Mutating a minibinder against the KH-like domain of GTPase Der

The target is the KH-like domain of the GTPase Der from Syntrophotalea carbinolica.

Target sequence: RQVPTGVLNRVLEEAVLSHAPPMVQGKRLKFYYMTQTGVRPPSFVVFGNRATGVHFSYERYLSNKLREAFGFSGCPIRLKFKDRN

Starting binder sequence: QEPVDADGLTRRQRRLLSPEAGRRFFRRARRDLDEDEADGDLSAEDYAESVRALRRAARDFGPDMARDLERILRQ

Structure prediction before any mutation:
């Protein structure tokens, strides 16, 4: 299922506000925005400054927030992180 | 399974569509991009590309949010 880009990014914002990602190499990890790249399975890319350094535990946290927000419980999703710097 | 409205959105998803939530997101994104560009950690080209992506996200949502983003970008 395709989700509206605006809703997707507000879910990202709420998730980060509830639990900020851990620092990467002593520096703050920032996520600028995210996009959906696929629907079977639901697939997303998060763009940021050090996003490729995100820990697996935070990737799992964000995946669970997406499942909760959009009703993907029990659904495999793909989540990638890319840097814009 | 949570009920959805005519647009296919749950009550939680509808709350996330509030203008306040959208403005908060765009202000935070702009602040992060400005900070990294000023620190030399983000090139002017990557900054411009990211702003274009934010504009696309706002337009996908509708003209009210696109207007809100343009107001934020002027601040």
């Amino acid at each position: 299922r395709q989700v509206p880009t605006g809703v997707l990014n507000r879910v990202l914002e709420e998730a980060v506000l509830s639990h900020a990602p851990p620092m990467v190499q002593g520096k703050r990890l920032k996520f600028y925005y995210m996009t959906q790249t696929g629907v079977r399975p639901p697939s997303f890319v998060v763009f940021g400054n050090r996003a490729t350094g995100v820990h697996f535990s935070y990737e799992r946290y964000l995946s669970n927030k997406l499942r909760e927000a959009f009703g993907f419980s029990g659904c495999p999703i793909r989540l990638k992180f890319k840097d814009r710097n | 399974q949570e009920p959805v409205d005519a647009d296919g959105l749950t009550r939680r998803q509808r709350r996330l569509l509030s203008p306040e939530a959208g403005r908060r997101f765009f202000r935070r994104a702009r602040r992060d991009l400005d900070e990294d560009e000023a620190d030399g950690d983000l090139s002017a080209e990557d900054y411009a590309e990211s702003v274009r992506a934010l504009r696309r996200a706002a337009r996908d949502f509708g003209p009210d949010m696109a207007r809100d983003l343009e107001r934020i970008l002027r601040q």

Every structure and every effect on binding described here is computed by a predictive model, and none is measured.

The first candidate changes R to Q at position 28, in the binder's second helix. The arginine lies against target E13, forms a salt bridge with it and hydrogen bonds to the backbone of target F31. The result is a large predicted loss, and the model finds no reliable placement for the binder. Glutamine is shorter and uncharged, so it probably cannot replace these links. The starting design remains the parent, the best design so far and the one on which the next candidate is built.

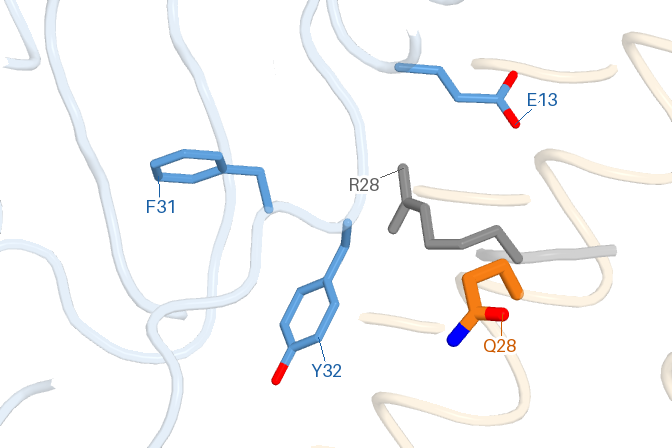
R to Q at position 28, with the old side chain in gray, the new one in orange, and target E13, F31 and Y32 in blue. In every panel, a dashed line is a polar contact in that particular model; the text counts only contacts that most of the models share.

Next comes F to R at position 25, a turn earlier on the same helix, where the phenylalanine rests on target N9, E13 and Y33. This candidate is a much poorer predicted binder, with no dependable pose. A flexible, charged side chain is likely a poor substitute for a flat ring that covers this surface.

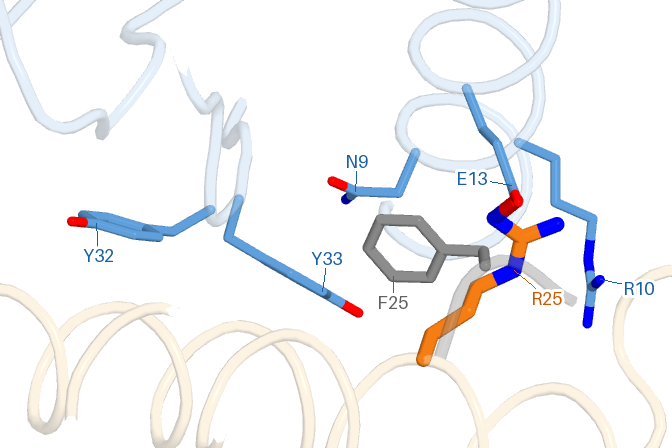
F to R at position 25, beside target N9, R10, E13, Y32 and Y33.

Two mutations then come together: L to D at position 16 in the first helix, and D to V at position 41 in a loop. Binder L16 hydrogen bonds through its backbone to target R10, while binder D41 only grazes target R50 and N85. By the model, the pair is far less likely to bind, and its position on the target is uncertain. An aspartate at 16 might be repelled by nearby target E14, but either mutation could be responsible.

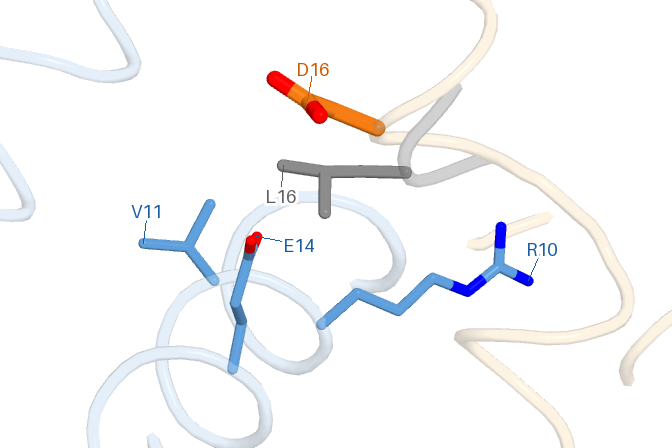
L to D at position 16, laid onto the parent's pose near target R10, V11 and E14.

Another candidate changes F to I at position 25, again replacing the ring that meets target N9, E13 and Y33. It gives a predicted loss, and the model cannot settle on a complex. The loss is milder than with arginine, which suggests that hydrophobic character helps here but that the ring's size and shape also matter.

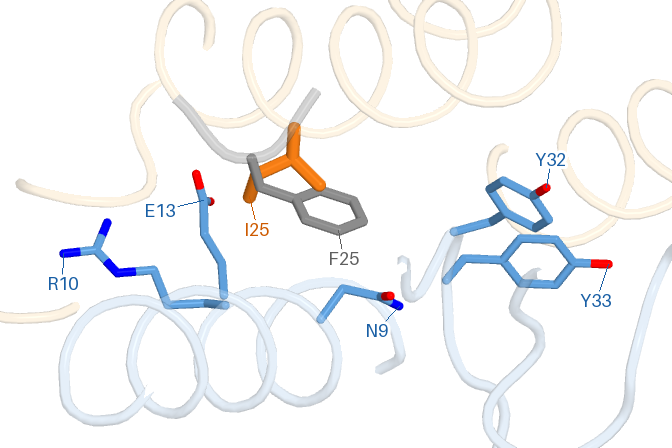
F to I at position 25, beside target N9, R10, E13, Y32 and Y33.

In the first helix, L to K at position 17 replaces a leucine that touches target V7 and makes a backbone hydrogen bond to target R10. This is a better predicted binder and becomes the parent. The lysine keeps the backbone bond and gives up the V7 contact, while far away, binder S43 and D46 gain hydrogen bonds to the backbone of target N85. A small shift of the whole binder may be involved, since the local contacts do not explain the gain.

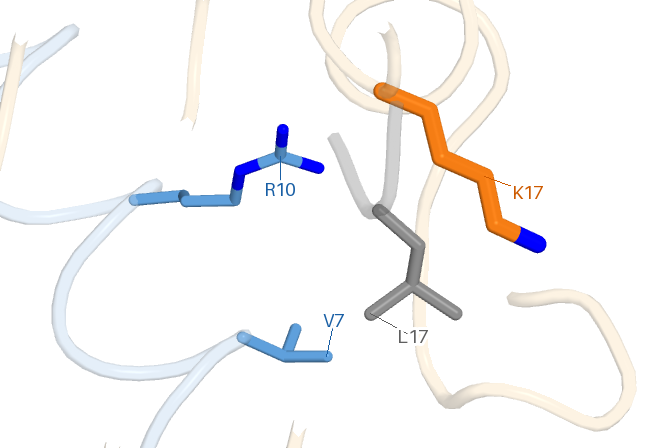
L to K at position 17, with target V7 and R10.

The following mutation is D to E at position 46, in the third helix. The aspartate sits against target R84 and N85 and hydrogen bonds to the N85 backbone. A large predicted loss follows. Glutamate still touches both residues but loses the hydrogen bond, and binder L42 and S43 also lose their contacts with target N85. Because the charge is unchanged, the extra length is the likely problem.

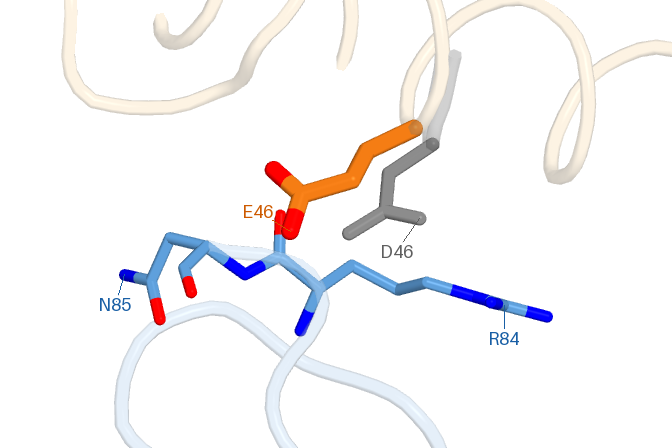
D to E at position 46, with target R84 and N85.

Further along that helix, L to P at position 54 replaces a leucine that only brushes target Y33 in the parent. The candidate is a far poorer predicted binder and has no convincing pose. Proline lacks the backbone hydrogen that a helix needs, so damage to the binder's fold is a likelier cause than the loss of so light a contact.

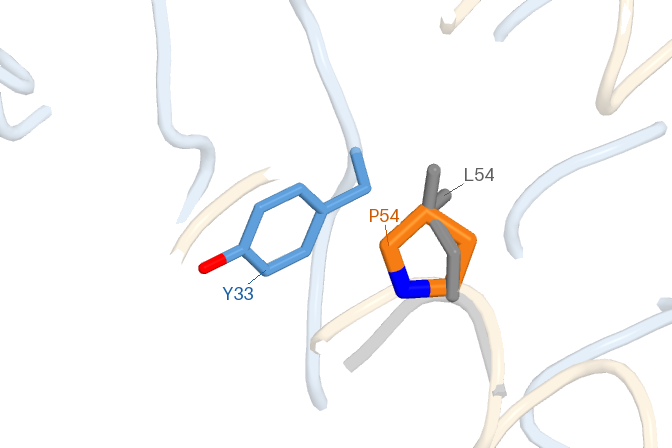
L to P at position 54, near target Y33.

Back in the first helix, the next candidate changes R to H at position 12. The arginine forms a salt bridge with target E14 but also lies near the positive charge of target K65. Predicted binding is essentially unchanged, and the parent is kept. Histidine hardly reaches target E14, so losing an attraction and relieving a repulsion may roughly cancel.

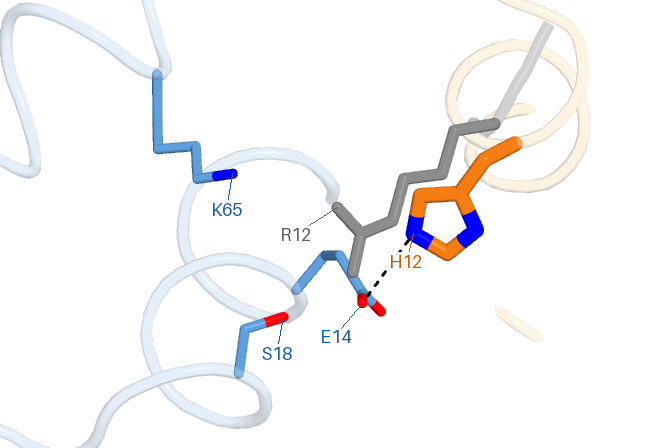
R to H at position 12, with target E14, S18 and K65.

A double mutation combines K to L at position 17 with A to I at position 57, in the third helix. The lysine has only its backbone bond to target R10, and the alanine touches target T5. The outcome is a predicted gain, and this candidate becomes the parent. The restored leucine lies on target G6 and V7, the isoleucine reaches target N9 and Y33, and binder Q13 and A21 pick up contacts with target V7 and R10, respectively. Binder L42 and S43 let go of target N85. Since this design differs from the start only at position 57, its advantage over the start belongs to the isoleucine, which probably fills space that alanine leaves open.

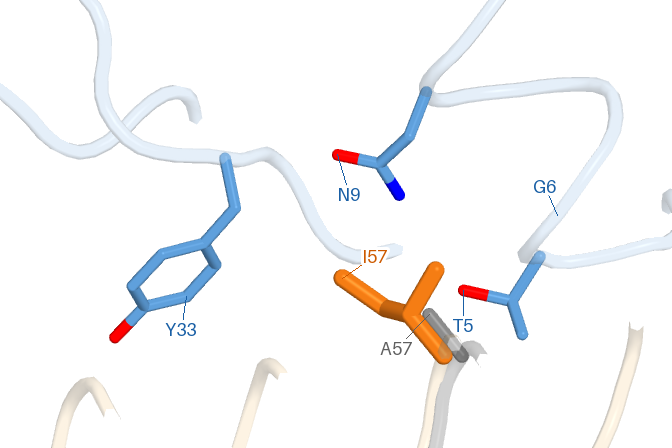
A to I at position 57, among target T5, G6, N9 and Y33.

The next pair lies in the second helix: A to P at position 21 and L to V at position 33. The alanine contacts target R10, and the leucine rests on target Y32. The model rates this candidate much less likely to bind and cannot place it with confidence. Proline may distort the helix, and the shorter, branched valine may fall short of the tyrosine, but their effects cannot be separated.

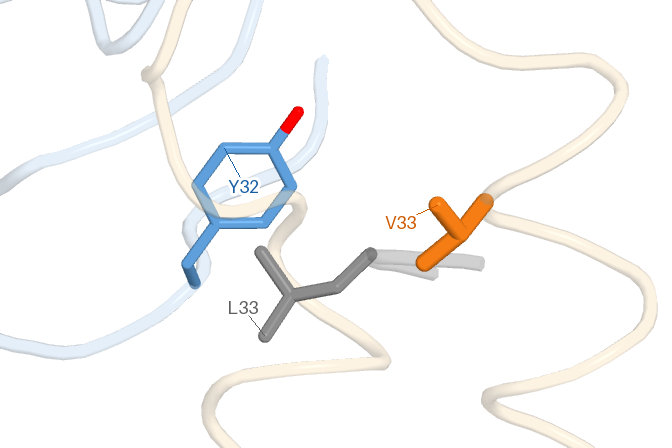
L to V at position 33, laid onto the parent's pose beside target Y32.

On the same helix, F to K at position 25 is paired with E to W at position 35. In this parent the phenylalanine covers target N9 and E13, and the glutamate forms a salt bridge with target K30. The predicted loss is large, with no trustworthy pose. This agrees with the earlier replacements of binder F25, although removing the salt bridge or adding a bulky tryptophan could also contribute.

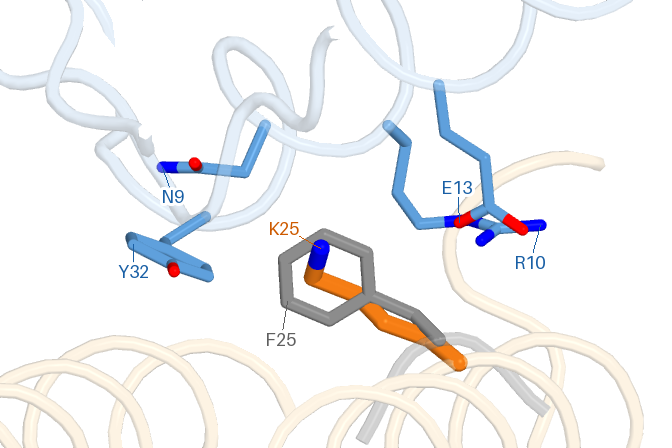
F to K at position 25, beside target N9, R10, E13 and Y32.

In the third helix, F to Y at position 61 adds a hydroxyl to a ring that lies against target G6 and R10. The candidate is a poorer predicted binder. Tyrosine keeps only the G6 contact, binder I57 slips from target N9 to T5, and binder D60 loses its hydrogen bonds to the target backbone. The hydroxyl seems to nudge this helix out of place, and a few new contacts with target Y32 and Y33 do not compensate.

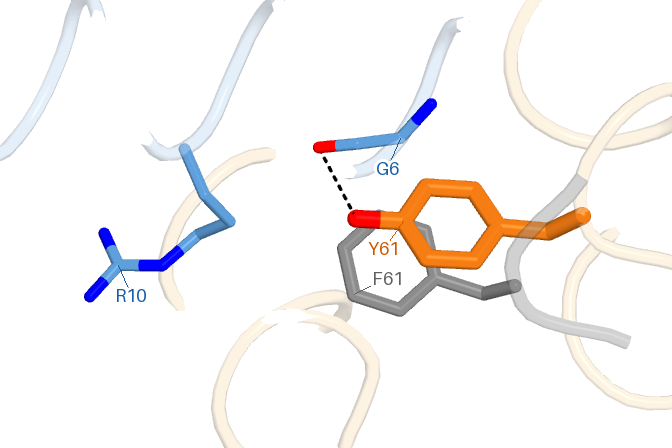
F to Y at position 61, with target G6 and R10.

Next is D to T at position 36, in the second helix, where the aspartate forms a salt bridge with target K30 and a hydrogen bond with target Y32. Binding becomes far less likely by the model, which offers no firm pose. Threonine is neutral and branches close to the backbone, so it probably cannot serve both partners as the carboxylate does.

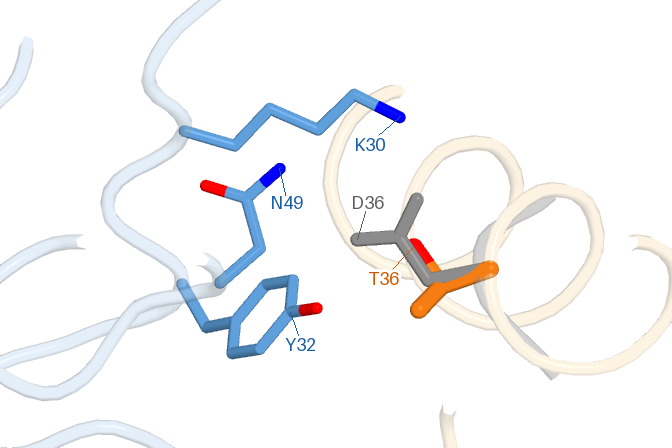
D to T at position 36, laid onto the parent's pose near target K30, Y32 and N49.

The mutation D to L at position 60 replaces a third-helix aspartate that touches target T5 and G6 and hydrogen bonds to the backbone of both. It brings a large predicted loss. Leucine retains only a contact with target T5, and packing shifts elsewhere, with binder L17 leaving target G6 and binder I57 leaving target N9. Target T5 and G6 begin a helix, where exposed backbone NH groups favor an acidic partner. Aspartate likely caps that helix end, which leucine cannot do.

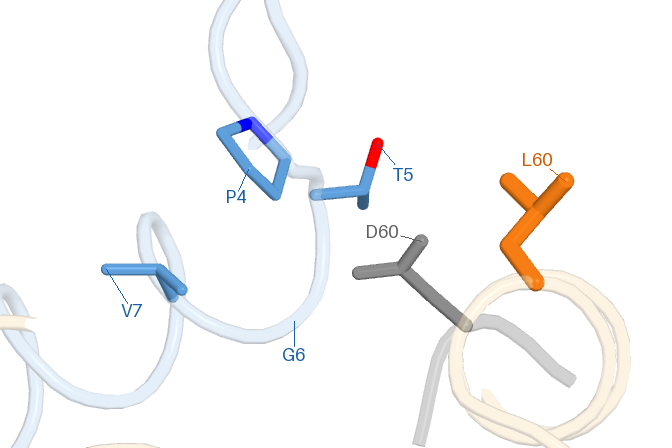
D to L at position 60, with target P4, T5, G6 and V7.

Another candidate changes A to Q at position 21, where the small second-helix side chain sits against target R10. It is a poorer predicted binder. Glutamine makes only glancing contact with that arginine despite its greater size, suggesting that a compact residue fits better here.

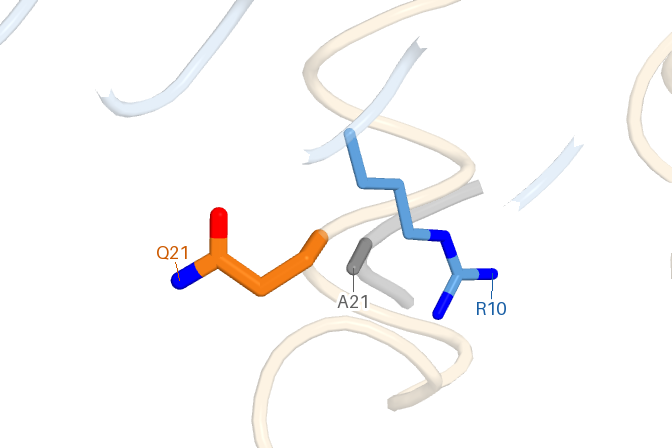
A to Q at position 21, next to target R10.

Also in the second helix, D to N at position 32 replaces an aspartate that forms a salt bridge with target R28 and lies against target K30 and Y32. The result is a predicted gain, and the mutation is kept. Asparagine preserves the packing without the salt bridge. Elsewhere, binder F25 gains a contact with target R10, and binder R24 no longer sits near that like charge. Removing one acid from the cluster at binder positions 32, 35 and 36 may ease repulsion within the helix, though the contacts do not establish the cause.

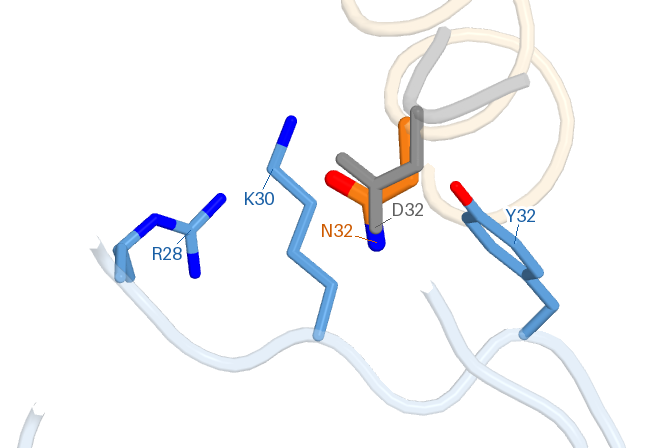
D to N at position 32, with target R28, K30 and Y32.

This candidate is the best of the series and a far better predicted binder than the start. It carries D to N at position 32 and A to I at position 57, with leucine back at position 17.

Final binder sequence: QEPVDADGLTRRQRRLLSPEAGRRFFRRARRNLDEDEADGDLSAEDYAESVRALRRIARDFGPDMARDLERILRQ

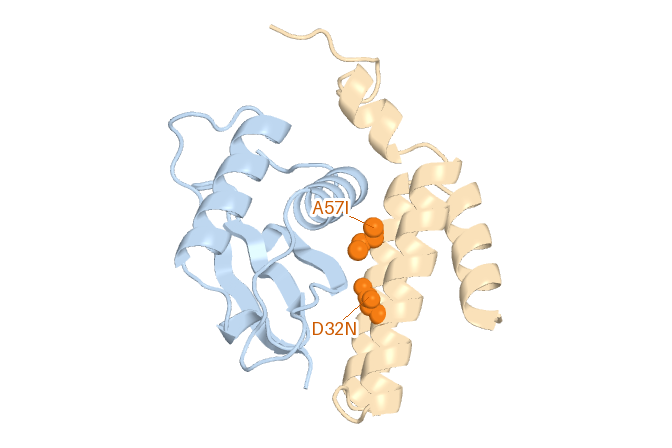
The whole final complex, with the target in pale blue, the binder in pale orange and the side chains that differ from the start as orange spheres.

Against the target helix that begins at T5, the predictions favor closely fitted nonpolar side chains on the binder: phenylalanine at 25 and 61, isoleucine at 57 and a small alanine at 21. Around these, they favor polar groups of a particular charge and reach. Arginine at 28 pairs with target E13, aspartate at 36 serves target K30 and Y32, aspartate at 46 meets the backbone of target N85, and aspartate at 60 meets that of target T5 and G6.

Not every salt bridge is needed in the model, since binder position 32 does better with neutral asparagine and position 12 tolerates histidine. Position 17 accepts either leucine or lysine. The predictions argue against proline within the helices, a positive charge in place of the ring at 25, and removal of the charges at 28, 36 and 60. They also disfavor small additions where the fit appears close, such as an extra methylene at 46 or a hydroxyl at 61.